# A helical minibinder against a PTS EIIB domain

The site on this target, the PTS EIIB type-3 domain-containing protein of Weissella kandleri, poses a mixed chemical problem. Methionines, prolines and aromatic rings lie beside exposed backbone groups, so a binder has to cover nonpolar surface while supplying hydrogen bonds where it displaces water. All structures and binding outcomes here are computed, not measured.

Target sequence: MADQRVMLVGVPGLSTTLFMEDLKSTAKQQGHFYEISIVSTDQLADALSDVQPEVVLALPMVAYQWDTINQVLDQHDLPGALLDMHEFGNIQQEKLVNLIENLTA

Starting binder, 74 residues: SIEKIEELIEQLKKHLRRYVLAVEDIVEVYLEENPEGVNEEDEEELEEMMSVFTRQFLEAFGDLLEELIEEINQ

Backbone model:
Amino acid sequence: MADQRVMLVGVPGLSTTLFMEDLKSTAKQQGHFYEISIVSTDQLADALSDVQPEVVLALPMVAYQWDTINQVLDQHDLPGALLDMHEFGNIQQEKLVNLIENLTA
Amino acid sequence: SIEKIEELIEQLKKHLRRYVLAVEDIVEVYLEENPEGVNEEDEEELEEMMSVFTRQFLEAFGDLLEELIEEINQ
């Protein structure tokens, strides 16, 4: 059973699929079961009504849109963060799981 | 140590692989959204996205490379 709904903002494809698999695996090792979805920046507002995530993480390829993304999150009272390549490219994601848990606590 | 050197090399390889795959995904989405030709607004947005993304990749890759160089020199 998922204990956190995490929404990613980025570009879907193999890179984000691998990132999602790494994050789910790392979370599971820490006793957390994440349900992870991905949307584009343009899809974010509509997706928030449908998925109702507990936290939103913007991936580095959408960093140029972060101000827009963060304004949408503020409007929905949702916690979020902008990730960079240190998080997106790292296969050990314990720090990211800790960030997610702190944001949703 | 040799273990730390191997870990840093693996991290470098994975950062590069993740970047290359992301660029491929970005280009694929762009082409799917523009099947009949170049859209000037979408091309300008792609250039901005890639500029920011590539700079972030180079910064993270450079940080790891510096860590590796320091570990080798110990």

The binder presents two helices. On helix 1, R18 forms a salt bridge with target D22, and D25 hydrogen-bonds to target L14 and S15. Helix 2 runs from target Y64 past P60 and M61 to M85 and H86. Every mutation is in the binder and is made on the working design, the best one so far.

## Helix 2 and the adjoining face of helix 1

Design 1. With F53Y applied, predicted binding to the target is sharply reduced. Binder F53 sits against target P60, M61 and M85. Tyrosine keeps these neighbours and adds target F88, while binder I26 and V52 lose target M61 and Y64, respectively. The hydroxyl may be costly to accommodate in such a nonpolar spot. F53 stays.

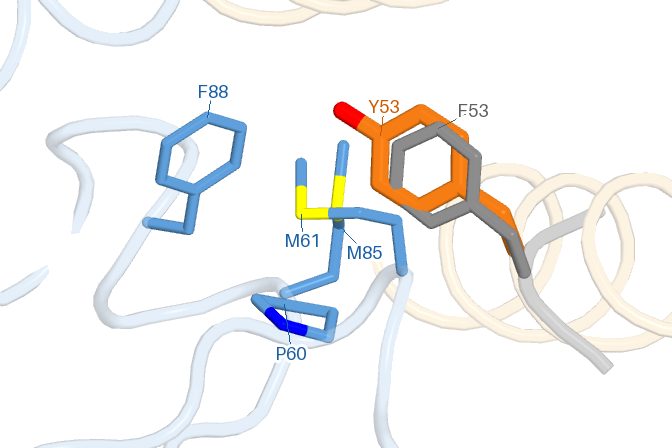
F53Y, with the old side chain in gray, the new one in orange, and target P60, M61, M85 and F88 in blue. Each close-up shows one of several predicted models, with close polar atoms joined by dashes; the text follows the consensus of the predictions, so the two can differ.

Design 2. The computed outcome of Q56M with D63E is a more stable complex. Q56 touches only target D84, whereas M56 also reaches target P60 and A63, plausibly extending the nonpolar cover. E63 keeps the hydrogen bond that D63 makes to target H86. Neither mutation is tested alone, and both enter the working design.

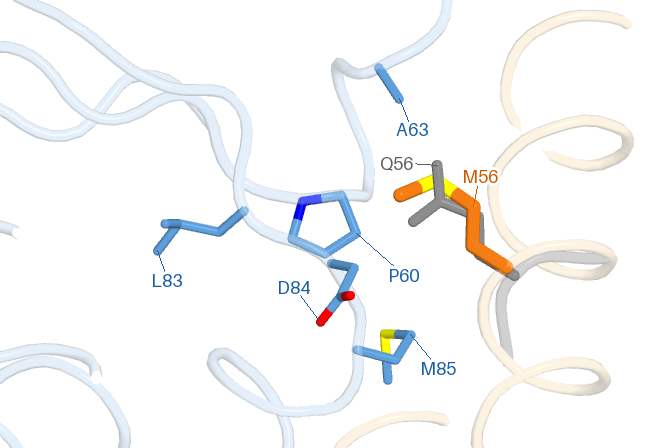
Q56M beside target P60, A63, L83, D84 and M85.

Design 3. In the E48V and M49H variant, the binder's modelled hold on the target is much weaker. V48 gives up the contact E48 has with target Y64. H49 stays against that ring and adds hydrogen bonds to it and to the target M61 backbone, but binder E45 loses its bond to target Q65. New hydrogen bonds evidently do not guarantee a gain, and the pair is dropped.

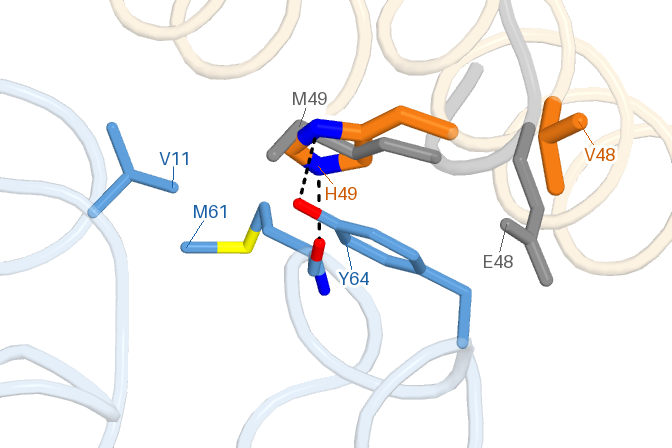
M49H and E48V near target V11, M61 and Y64.

Design 4. As a result of A22G and E63S, predicted affinity is essentially neither gained nor lost. Glycine loses the contact of A22 with target F88 and only grazes target S15 and M61. Serine brushes target H86 without the former hydrogen bond. Both lost contacts appear dispensable, but the pair is not adopted.

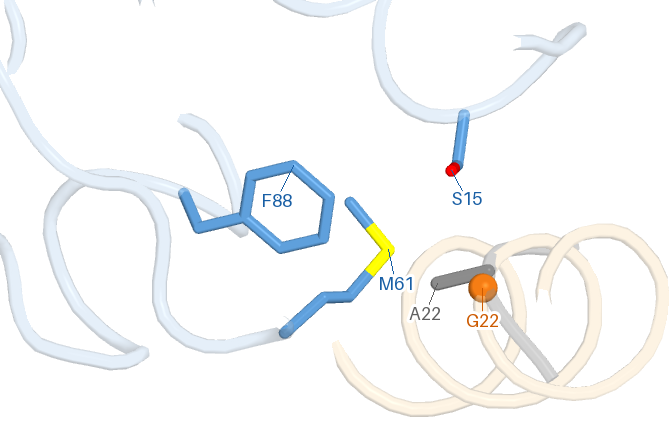
A22G with target S15, M61 and F88.

Design 5 combines I26L and F53M. Predicted outcome: a large loss of affinity. L26 keeps target V11 and adds M61, and M53 meets the same target residues as F53. Farther along, binder E45 loses contacts with target Y64 and Q65. A flexible chain may replace a flat ring poorly, though I26L could share the blame. Neither is kept.

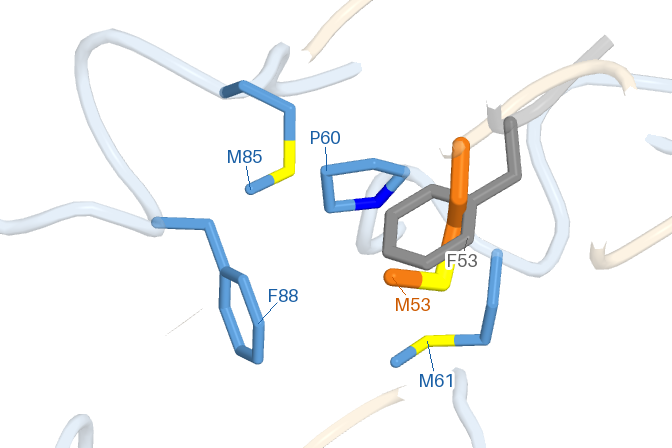
F53M among target P60, M61, M85 and F88.

## Around target L14, S15 and M85

Design 6. The modelled binding outcome for D25E, compared with the working design, is a loss. Like aspartate, glutamate touches target G13 and hydrogen-bonds to the L14 and S15 backbone and the S15 side chain. However, binder I26 and V29 lose target V11, and V29 also loses target P12. The extra methylene may preserve the bonds at the cost of nearby packing, and D25 stays.

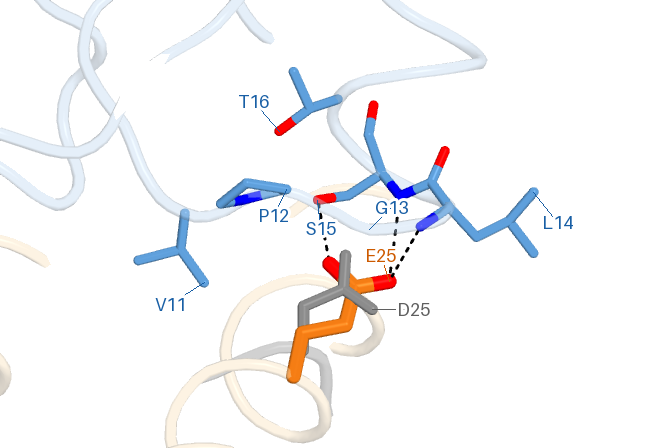
D25E beside the target stretch from V11 to T16.

Design 7. With L21F and D25E applied, binding is expected to be reduced. F21 adds target L18 to the L14 and S15 contacts of leucine. E25 now rests against target G13 and L14 without the hydrogen bonds of D25. The larger ring does not rescue the glutamate, and both are set aside.

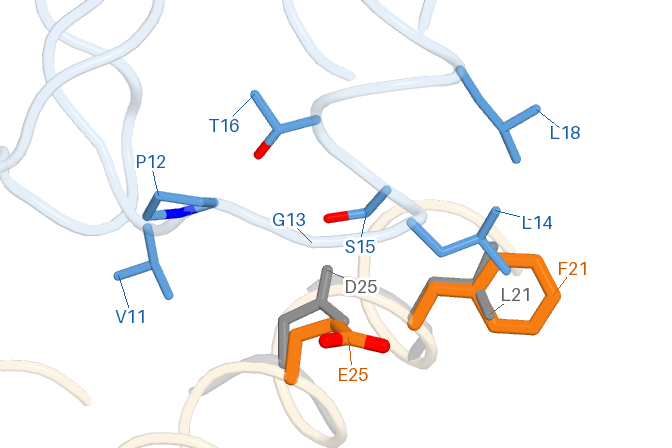
D25E and L21F with target V11 through T16 and L18.

Design 8. L21Y leaves the computed stability of the complex about unchanged. Tyrosine keeps target L14 and S15 and also reaches L18, while binder V29 loses target P12. Extra bulk seems tolerated but unrewarded here, so L21 remains.

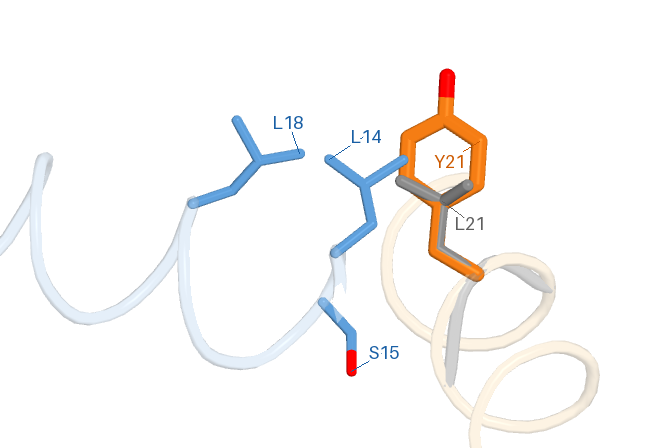
L21Y next to target L14, S15 and L18.

Design 9. In the D25E and F57I variant, the predicted hold is far weaker. E25 retains the hydrogen bonds, and I57, like F57, touches target M85. Binder I26 and V29 again lose target V11, and binder A22 loses target F88. The drop exceeds that for D25E alone, suggesting that the F57 ring contributes something isoleucine cannot. The pair is discarded.

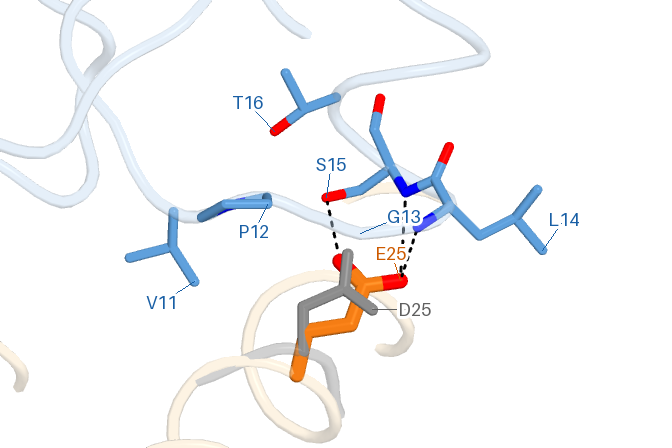
D25E with target G13, L14, S15 and their neighbours.

Design 10. As a result of F53A and M56I, much predicted affinity is lost. F53 and M56 together cover target P60, M61, A63, D84 and M85, but the variant cannot be placed reliably on the target, so its contacts are unknown. Removing the central ring is a plausible cause, though not an isolated one. Neither mutation is retained.

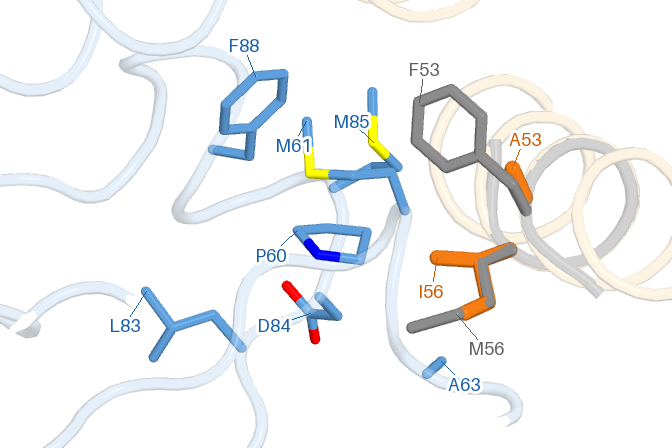
M56I and F53A with target P60, M61, A63, D84 and M85.

Design 11 pairs D25M with A60S. Predicted outcome: a large loss of affinity. M25 touches target G13 but makes none of the aspartate's hydrogen bonds, and S60 keeps target H86 while losing M85. Target L14 and S15 begin a helix, where free backbone NH groups suit a carboxylate, and methionine probably leaves them unsatisfied. A60S may also contribute, and both are dropped.

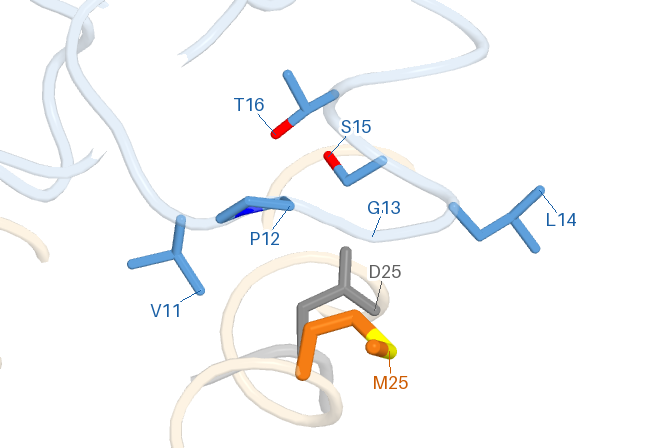
D25M facing target V11 through T16.

## The flanks at target I91 and Y64

Design 12. Against the working design, the computed outcome for K14A with L64R is a wash. K14 only skims target G89 and N90, whereas A14 contacts target I91. R64 trades leucine's contact with target I91 for a hydrogen bond to N90. These exchanges may be minor or may cancel, and they are not carried forward.

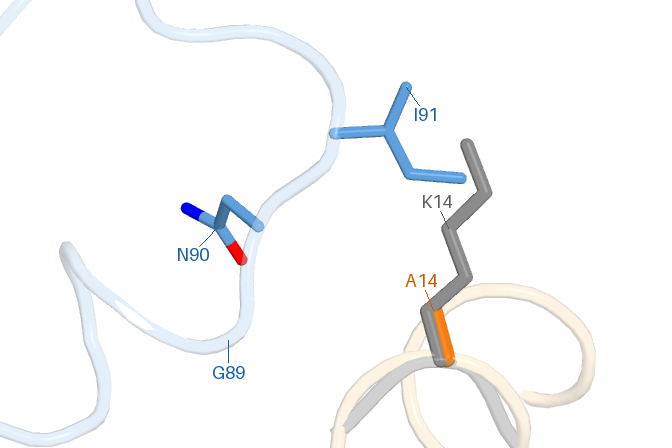
K14A near target G89, N90 and I91.

Design 13. With A22G and M49Q applied, predicted binding is enhanced. Q49 keeps methionine's contact with target Y64 and adds a hydrogen bond to the target M61 backbone, while G22 again gives up target F88. A22G was part of a neutral pair earlier, which points toward Q49 without isolating it. H49 bonds to the same backbone in design 3, so side-chain shape or the accompanying mutation presumably matters too. A22G and M49Q join the working design.

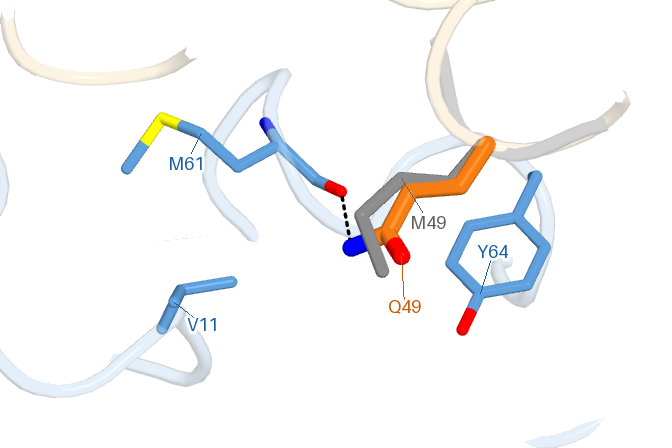
M49Q with target V11, M61 and Y64.

Design 14. E48D leaves the modelled complex about as stable as before. Either acid lies against target Y64, so this contact appears indifferent to a small change in length. E48 stays.

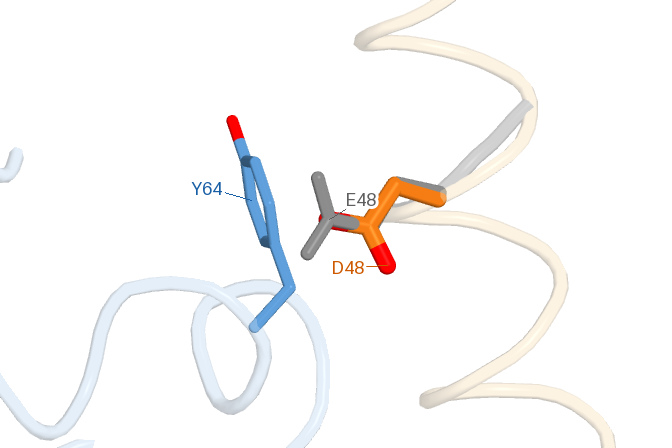
E48D alongside target Y64.

## Helix 1, from target S15 to I91

Design 15. In the L21N variant, the predicted hold is about unchanged. Asparagine keeps target S15 and loses L14, suggesting that leucine's nonpolar contact there contributes little. The working design keeps L21.

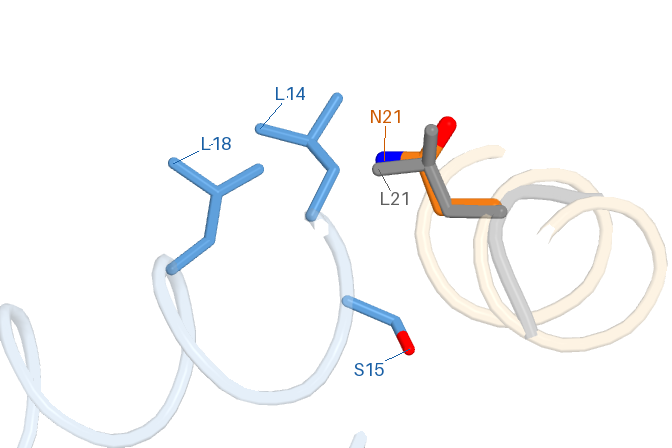
L21N beside target L14, S15 and L18.

Design 16. As a result of D25P and E48D, computed affinity is lost. Proline touches target V11 but gives up the hydrogen bonds to target L14 and S15, while D48 still meets target Y64. Since E48D alone is neutral, D25P is the likely cause. Neither is adopted.

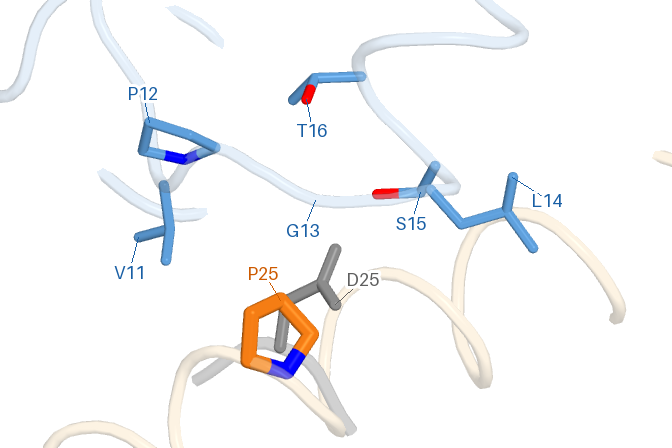
D25P beside target V11 through T16.

Design 17 carries H15I. Predicted outcome: a gain of affinity. H15 hydrogen-bonds to the target M85 backbone and touches target M85, G89 and I91. Isoleucine keeps only the packing against M85 and I91, and binder A60 and E63 lose their target contacts. A branched hydrocarbon may suit these nonpolar neighbours well enough to outweigh the losses. H15I enters the working design.

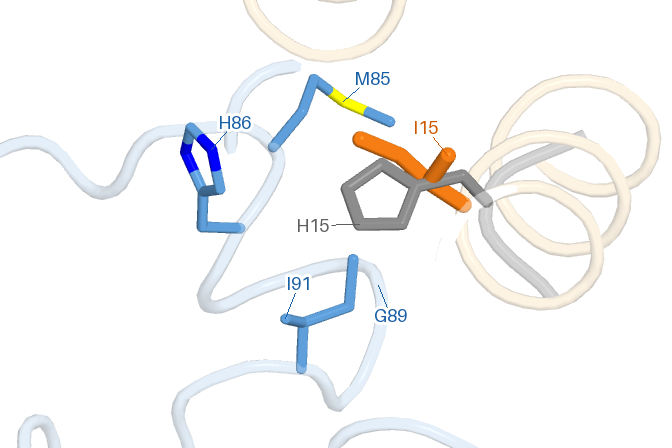
H15I among target M85, H86, G89 and I91.

Design 18. The predicted outcome for R18T with L21M, relative to the working design, is a wash. T18 still touches target F88 and G89 but loses target S15 and L18, the D22 salt bridge and the F88 backbone bond. M21 adds target L18, and binder A60 and E63 regain target H86. Either these gains compensate or the arginine is worth less than it looks. The pair is not kept.

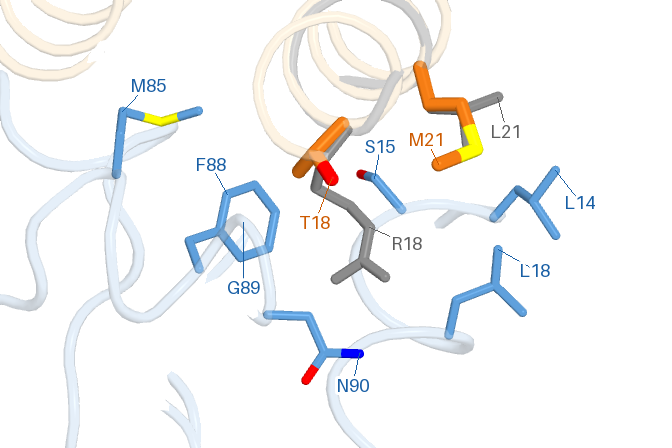
R18T and L21M with target L14, S15, L18, F88 and G89.

Design 19. With I15M applied, binding is expected to be roughly maintained. Methionine keeps target M85 and I91 and adds H86, and binder K14 gains a hydrogen bond to the target N90 backbone. Nonpolar character seems to matter more here than exact shape. I15 stays.

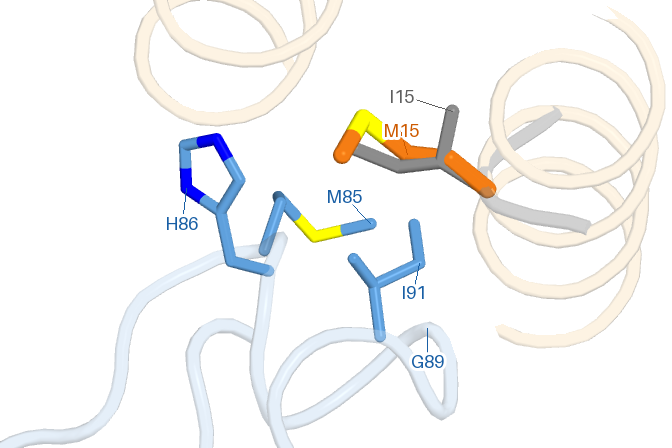
I15M with target M85, H86, G89 and I91.

## The whole interface

The best binder overall is design 17, which carries H15I, A22G, M49Q, Q56M and D63E. Its predicted binding is far better than that of the start, and its interface is modelled with confidence.

Final binder: SIEKIEELIEQLKKILRRYVLGVEDIVEVYLEENPEGVNEEDEEELEEQMSVFTRMFLEAFGELLEELIEEINQ

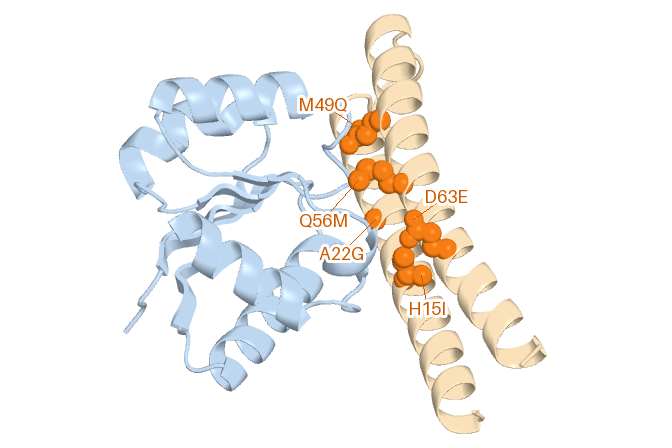
The final complex, with the target in pale blue, the binder in pale orange and side chains that differ from the start as orange spheres.

The predictions favor a nonpolar centre over target P60, M61 and M85, with phenylalanine at binder positions 53 and 57, and isoleucine or methionine at 15 against target M85 and I91. They also favor a short carboxylate, binder D25, at the backbone of target L14 and S15. Binder M56, which reaches target P60 and A63, and binder Q49, which bonds to the target M61 backbone, belong to the preferred set, though each arrives with a second mutation.

Binder position 21 accepts aromatic or small polar residues, and 48 accepts either acid. Positions 14, 18, 22, 63 and 64 appear tolerant in the pairs tried. The predictions argue against lengthening or removing the acid at 25, adding a hydroxyl to F53, and combining V48 with H49. Every design lacking the ring at 53 or 57 also fares far worse, although each carries another change.